# Nanobody design against a Calditrichota L7Ae-family protein

The nanobody covered a mostly helical surface, edged by loops, on a ribosomal L7Ae/L30e/S12e/Gadd45 family protein from a Calditrichota bacterium. All structures and binding outcomes here came from computation, and none was measured.

Target sequence: MARIQQIELKEKLITLLGFAKKSRQLICGYEGVRRGVSRNTIVFIVIDNELAEHTKEKIHHLARKQGIPVYSAKPQKNGVKLVDSTGYKVVGMSRGGLADGFMSTLKQES

Starting nanobody: QVQLVESGGGLVQAGDSLRLSCAASGRGASRYRRAWFRQAPGKEREFVAAIGPDDGGTYYADSVRGRFTISKDNAKNTVNLRMNSLKSEDTAIYYCAALRVYRSARTGYYVVDFYWGQGTQVTVSS

Backbone model:
């Protein structure tokens, strides 16, 4: 289980999530994400670090079967929680330029 | 506090090109990341393109990639959308959007500010 990468939602990532949400490129909530994974419409998942452990396990299992990366967002020193920026503790990103930008930003900030 | 004004919409034929502009004004307007969205009749507003504050950050919806180009003119605080090879499916109201992320000094948390423009109509006839 140590394969879920922990990330921090910094300004650029929050910006990309914000545009994605406003454009319906951000699939929100567990059930939406589950359906999106089964339909192969999600390229990665972001979960709130405070999400219930049972739910994290369900998401990890679902994502692992399809080879979909899962990132756990944990704020540093009063940083932004996923739920504060998106309204949800689980989100998935649709394929496209915003998703590409998000993943490349993680690569640069790691 | 930020105001966005789109211009450049109109009626064109399929295959034509069109250039939209979005001017931003107000306190701190230059700090906002900019984007274009569109809304066709009876449909939800959808993402078209975004441009970041730095040289390397342009993002496009798959339906417009290769045909549309977003750019910015920092001197005029204006973002442009050059639309080539227009199709009837591109008919929509095009909205400029601005998004800023900053850390609140009062709470220490990040805040997301978001503004829409009024929209400009683009109609592509076949």
């Amino acid at each position: 289980m140590a394969r879920i990468q922990q990330i921090e939602l910094k300004e650029k990532l929050i910006t990309l999530l914000g545009f994605a949400k406003k454009s319906r490129q951000l699939i929100c909530g567990y059930e939406g994400v589950r359906r999106g994974v089964s339909r192969n419409t999600i390229v990665f998942i972001v979960i709130d670090n405070e999400l219930a452990e049972h739910t994290k396990e369900k998401i990890h299992h679902l994502a692992r079967k399809q080879g979909i990366p899962v990132y756990s967002a944990k704020p540093q020193k009063n940083g932004v929680k996923l739920v504060d920026s998106t309204g949800y503790k689980v989100v998935g990103m649709s394929r496209g330029g915003l998703a590409d930008g998000f993943m490349s930003t993680l690569k640069q900030e790691s | 506090q930020v105001q966005l004004v789109e211009s450049g919409g109109g009626l064109v034929q399929a295959g034509d090109s069109l250039r939209l502009s979005c001017a931003a004004s107000g306190r701190g307007a230059s700090r906002y990341r900019r984007a274009w969205f569109r809304q066709a009749p009876g449909k939800e507003r959808e993402f078209v393109a975004a441009i970041g504050p730095d040289d390397g950050g342009t993002y496009y919806a798959d339906s417009v990639r290769g045909r549309f180009t977003i750019s910015k003119d920092n001197a005029k605080n204006t973002v442009n959308l050059r639309m080539n090879s227009l199709k009837s499916e591109d008919t929509a109201i095009y909205y400029c959007a601005a998004l800023r992320v900053y850390r609140s000094a009062r709470t220490g948390y990040y805040v997301v500010d978001f503004y829409w423009g009024q929209g400009t109509q683009v109609t592509v006839s076949s």

Residues are numbered sequentially along each chain, not by an antibody scheme. The covered surface included the target's helix from E11 to K22, its loop from Q76 to V80, and helical residues around L98. Every swap was in the nanobody. Each candidate was built from and compared with the reference, the best design up to that point.

## 1. A35Y and L99F

A35 in CDR1 lay against target F19, and L99 in CDR3 against target T15, G18 and F19. Swapping both was predicted to destabilize the complex severely. No reliable binding arrangement emerged, perhaps because two new rings crowded F19.

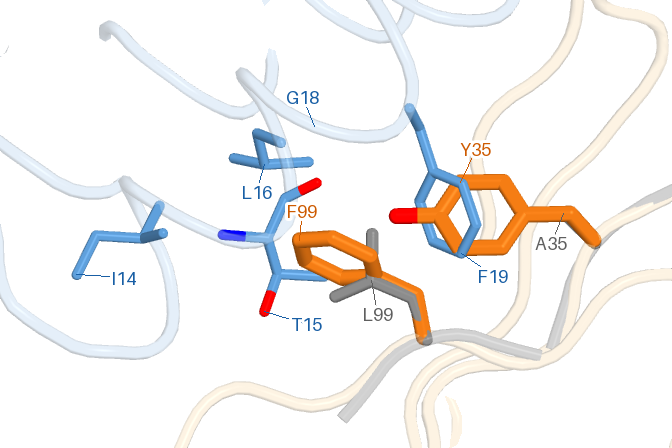
L99F and A35Y overlaid on the earlier pose near target T15, G18 and F19, with old side chains gray, new ones orange and target residues blue. In every panel, a dashed line is a polar contact in that particular model; only those that persist from model to model count as bonds in the text.

## 2. R33D, L99Y and A105P

R33 and L99 both touched target T15 and F19, while A105 in CDR3 had no lasting contact. The candidate came out ahead in the prediction and became the reference. In a shifted pose, D33 hydrogen-bonded to target T15, Y99 kept the leucine's contacts, and P105 stayed clear. The new bond and broader ring may have helped, though neither was isolated.

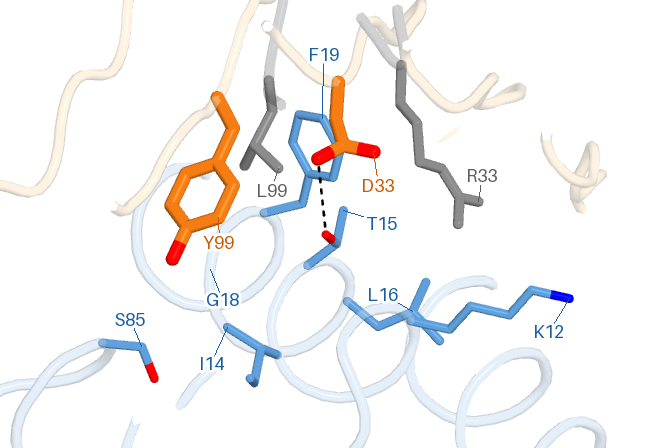
L99Y and R33D near target T15, G18 and F19.

## 3. R34M and D54S

R34 in CDR1 only grazed target F19, and D54 in CDR2 had no regular partner. The calculation disfavored the pair. Contacts were essentially unchanged and did not explain the loss.

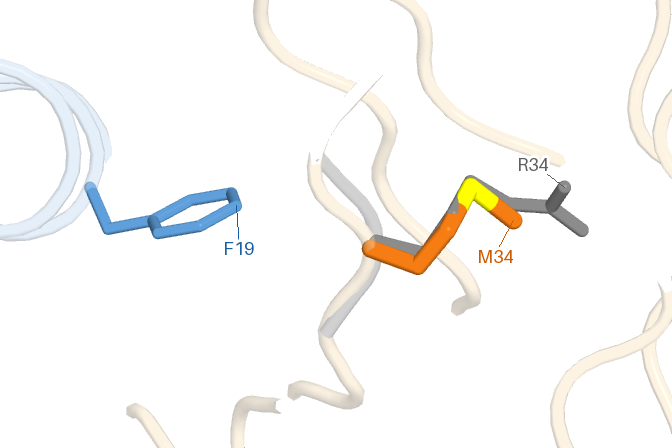
R34M beside target F19.

## 4. D33N, Y99Q and F114L

D33 hydrogen-bonded to target T15, Y99 covered T15, G18 and F19, and F114 in CDR3 met F19 and K22. The candidate scored far below the reference. N33 kept the bond and Q99 bonded to the target's T15 backbone, but L114 lost F19 and the pose moved. Removing two rings probably thinned the packing along the helix.

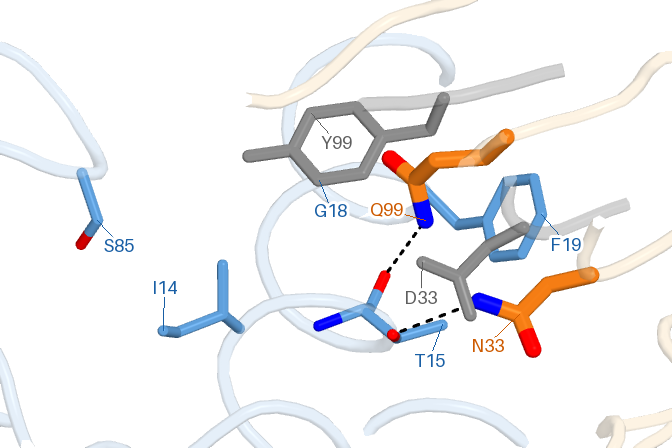
Y99Q and D33N near target T15, G18 and F19.

## 5. Y99R and F114I

Y99 and F114 both rested on target F19, with F114 also reaching K22. These swaps were computed to be highly unfavorable. The model found no dependable pose, possibly because arginine suited the largely nonpolar patch poorly.

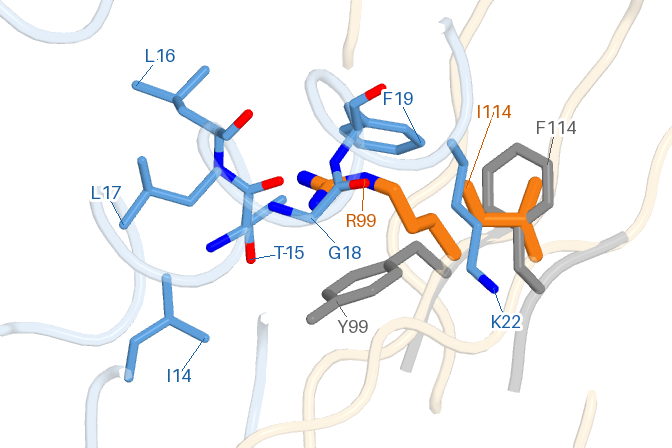
Y99R and F114I overlaid on the earlier pose near target G18, F19 and K22.

## 6. G52I and V112I

G52 in CDR2 had no steady partner, and V112 in CDR3 touched target S85. The swaps were predicted to stabilize the complex, and both were carried forward. With the pose adjusted, I52 reached target K12 and L16, while I112 added target I14 and V80. Both plausibly filled spare room with nonpolar surface.

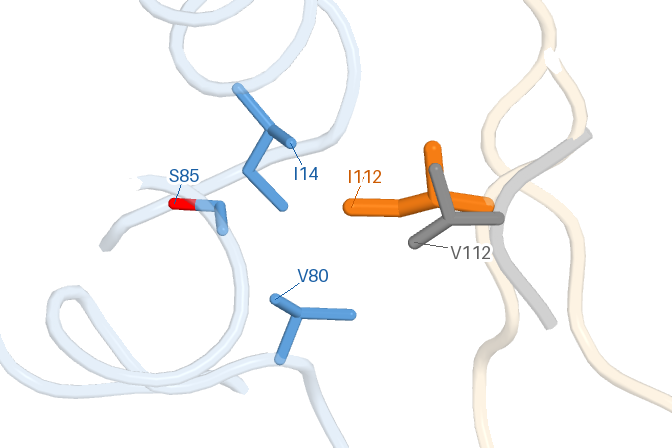
V112I among target I14, V80 and S85.

## 7. V101I and D113E

In CDR3, V101 sat against target E11 and I14, while D113 made no persistent contact. The candidate came out behind in the prediction. I101 traded E11 for target V80 and S85, and E113 stayed unengaged. The nanobody's G108 and Y110 lost their backbone hydrogen bonds to target N78, suggesting that the extra bulk displaced CDR3.

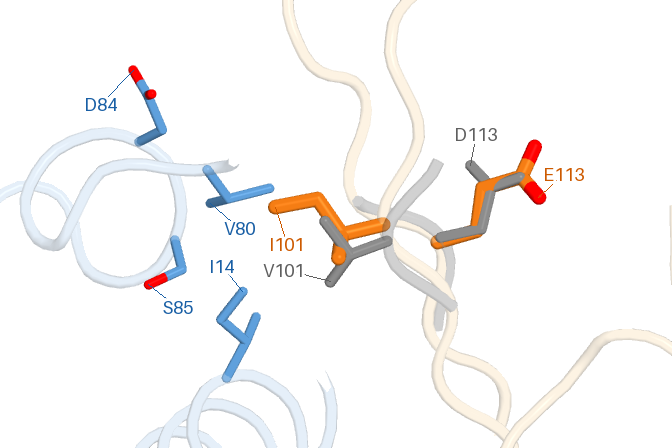
V101I and D113E near target I14, V80 and S85.

## 8. R34V and Y59T

R34 brushed target F19, while Y59 in CDR2 hydrogen-bonded to target K12 and lay on L16 and G101. The calculation strongly disfavored the candidate. V34 lost contact, T59 only skimmed the surface, and the shifted nanobody lost D33's bond to target T15. Threonine was probably too short to replace the tyrosine.

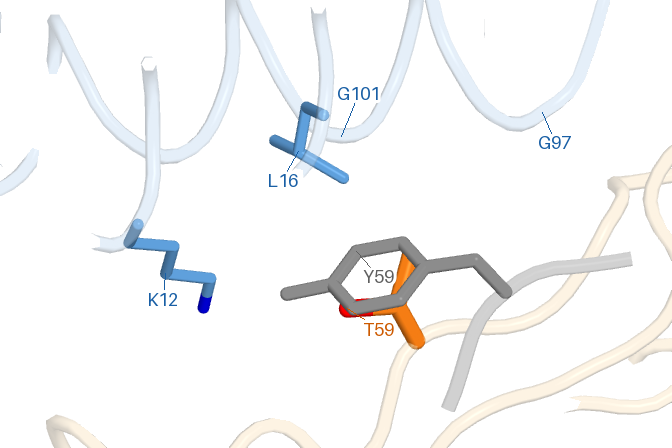
Y59T near target K12, L16, G97 and G101.

## 9. A50Y and F114W

A50 in CDR2 touched target F19, and F114 touched target K22. Enlarging both was predicted to destabilize the complex greatly. Y50 spread over target T15, L16 and F19, and W114 over G18, F19 and K22, but the nanobody's Y59 and Y60 lost hydrogen bonds to target K12 and G97. The rings may have wedged CDR2 out of position.

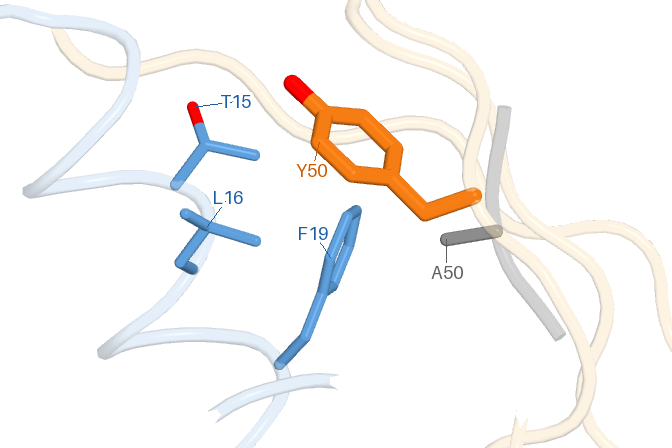
A50Y against target T15, L16 and F19.

## 10. Y59L, Y99W and G108N

Y59 bonded to target K12, Y99 covered target I14, T15, G18 and F19, and the G108 backbone bonded to target N78. The candidate scored below the reference. W99 kept its coverage and added a hydrogen bond to T15, but L59 retained only target G101 and N108 scarcely met N78. Those losses likely outweighed any gain.

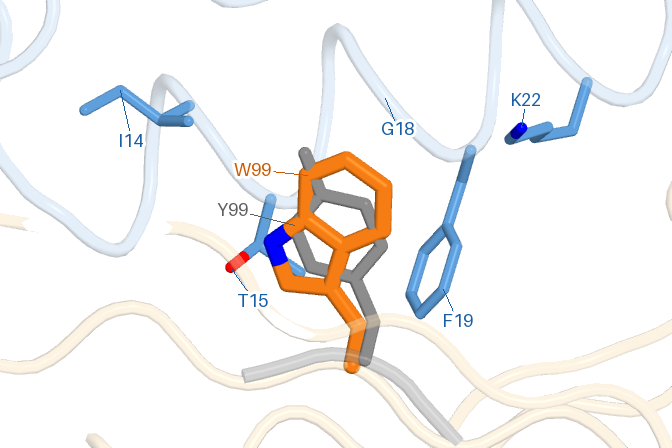
Y99W over target I14, T15, G18 and F19.

## 11. Y99R and Y110R

Y99 lay along the target helix, while Y110 in CDR3 touched target E11, Q76 and G79 and paired backbones with N78. The two arginines were computed to be unfavorable. R99 gave up target I14 and T15, and R110 met only G79 and V80, losing the N78 bond. Flexible, charged chains apparently replaced the rings poorly.

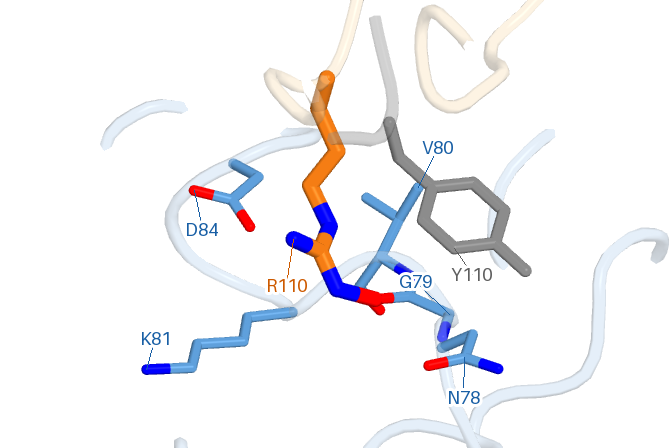
Y110R near target N78, G79 and V80.

## 12. V101I, Y110I and F114E

V101 and Y110 both contacted target E11, Y110 also held N78, and F114 leaned on target K22. The candidate came out about level in the prediction, so the reference stayed. E114 formed a salt bridge with K22, while both isoleucines moved toward target V80 and the N78 bonds disappeared. Gain and loss may have cancelled.

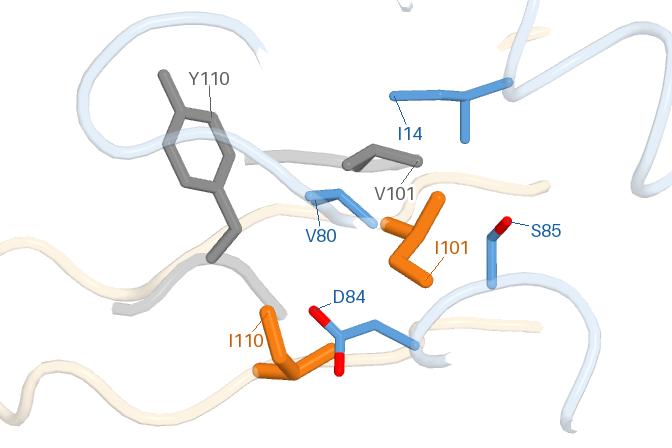
Y110I and V101I near target V80, D84 and S85.

## 13. I52T and Y59E

I52 and Y59 both contacted target K12 and L16. The candidate scored well below the reference. T52 kept only marginal contact, and although E59 formed a salt bridge with K12, the nanobody's D55 lost its own. A relocated charge pair seemingly could not repay the lost packing.

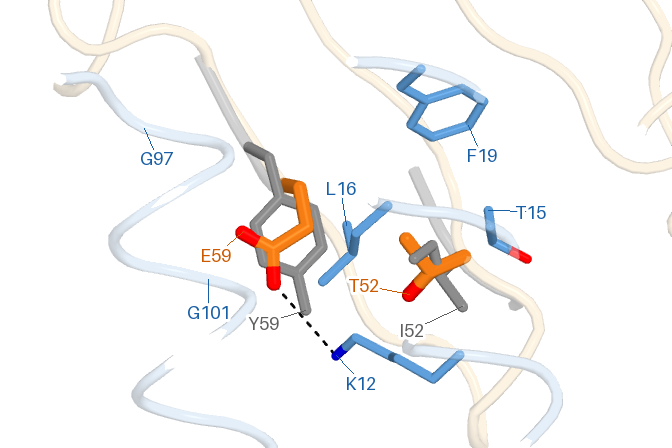
Y59E and I52T near target K12, L16 and G101.

## 14. G57D and F114D

G57 in CDR2 had no consistent contact, and F114 rested against target K22. The calculation favored this candidate, which became the reference. D57 formed a salt bridge with target K12, and D114 with K22. Both lysines thus gained acidic partners while Y59 and Y99 stayed engaged, a likely reason for the gain, although I52 loosened from K12.

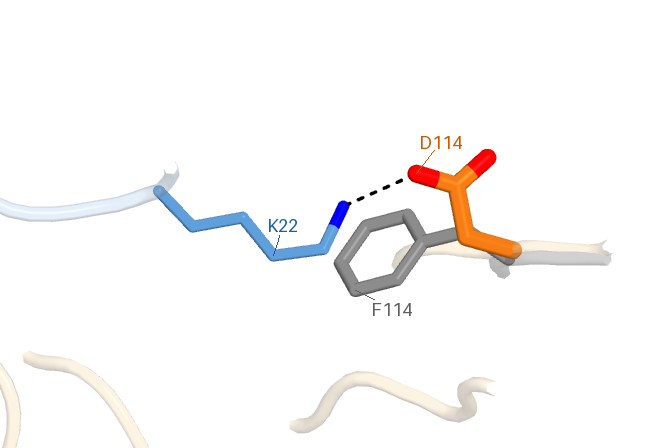
F114D beside target K22.

## 15. I52V and Y59R

I52 now only skimmed the target, while Y59 bonded to target K12 and covered L16 and G101. The swaps were computed to be very unfavorable. No trustworthy pose resulted, but losing the ring and placing a positive charge near K12 were plausible causes.

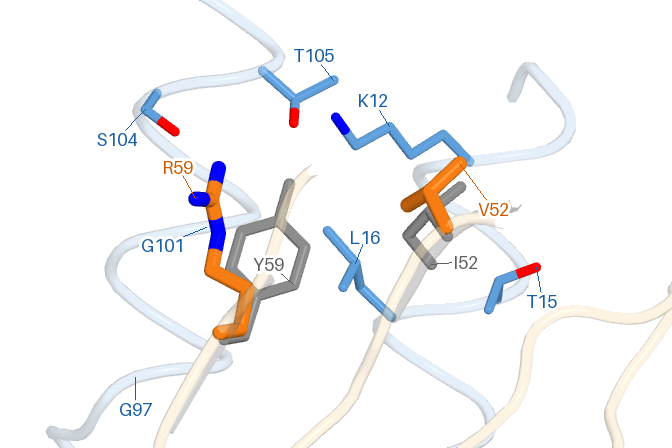
Y59R and I52V overlaid on the earlier pose near target K12, L16 and G101.

## 16. V101I and D114F

V101 touched target E11 and I14, and D114 paired with target K22. The candidate came out behind in the prediction. F114 reached target F19 but gave up the salt bridge, I101 again left E11, and the nanobody's G108 lost its bond to target N78. Added nonpolar contact apparently did not compensate.

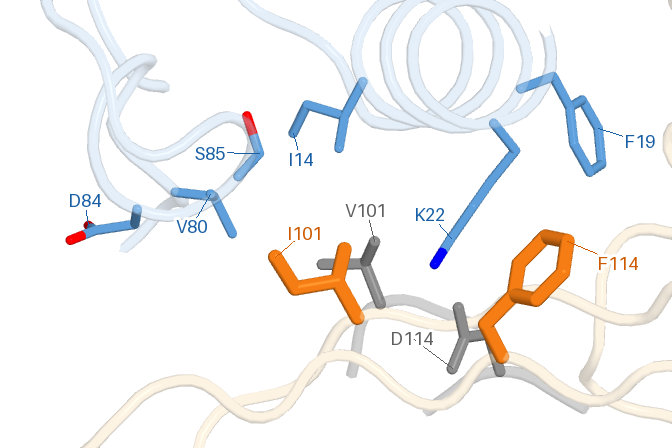
V101I and D114F near target I14, F19, K22 and V80.

## The resulting design

Candidate 14 was the best overall, carrying R33D, G52I, G57D, L99Y, A105P, V112I and F114D. It scored far above the start, with a confidently modelled interface.

Final nanobody: QVQLVESGGGLVQAGDSLRLSCAASGRGASRYDRAWFRQAPGKEREFVAAIIPDDGDTYYADSVRGRFTISKDNAKNTVNLRMNSLKSEDTAIYYCAAYRVYRSPRTGYYVIDDYWGQGTQVTVSS

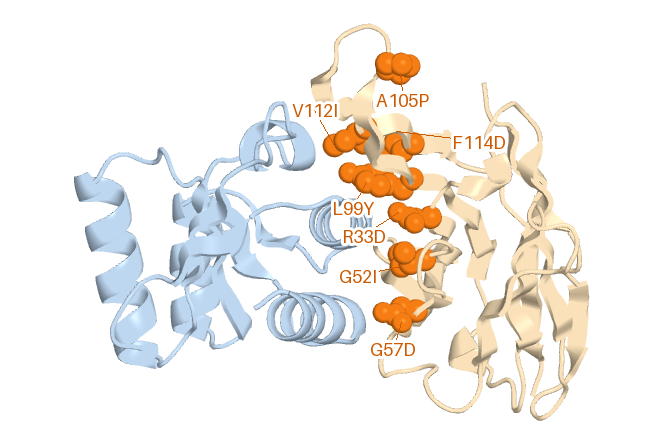
The final complex, with the target pale blue, the nanobody pale orange and side chains differing from the start as orange spheres.

## What the target wants

The predictions favored close packing around target F19, supplied by the nanobody's small A35 and A50, framework F37 and Y99, with D33 hydrogen-bonding to target T15. They favored acidic partners for the flanking lysines: D55 and D57 for target K12, and D114 for target K22. Nanobody Y59 offered both a hydrogen bond to K12 and a ring over target L16. In CDR3, the preferred arrangement had I112 among target I14, V80 and S85, a compact V101, and G108 and Y110 bonding through their backbones to target N78.

Candidates were disfavored when they put large rings at nanobody positions 35 or 50, replaced Y59 or Y99, or introduced arginine at 110, and none with isoleucine at 101 came out ahead. Because swaps always came in groups, these preferences remain inferences.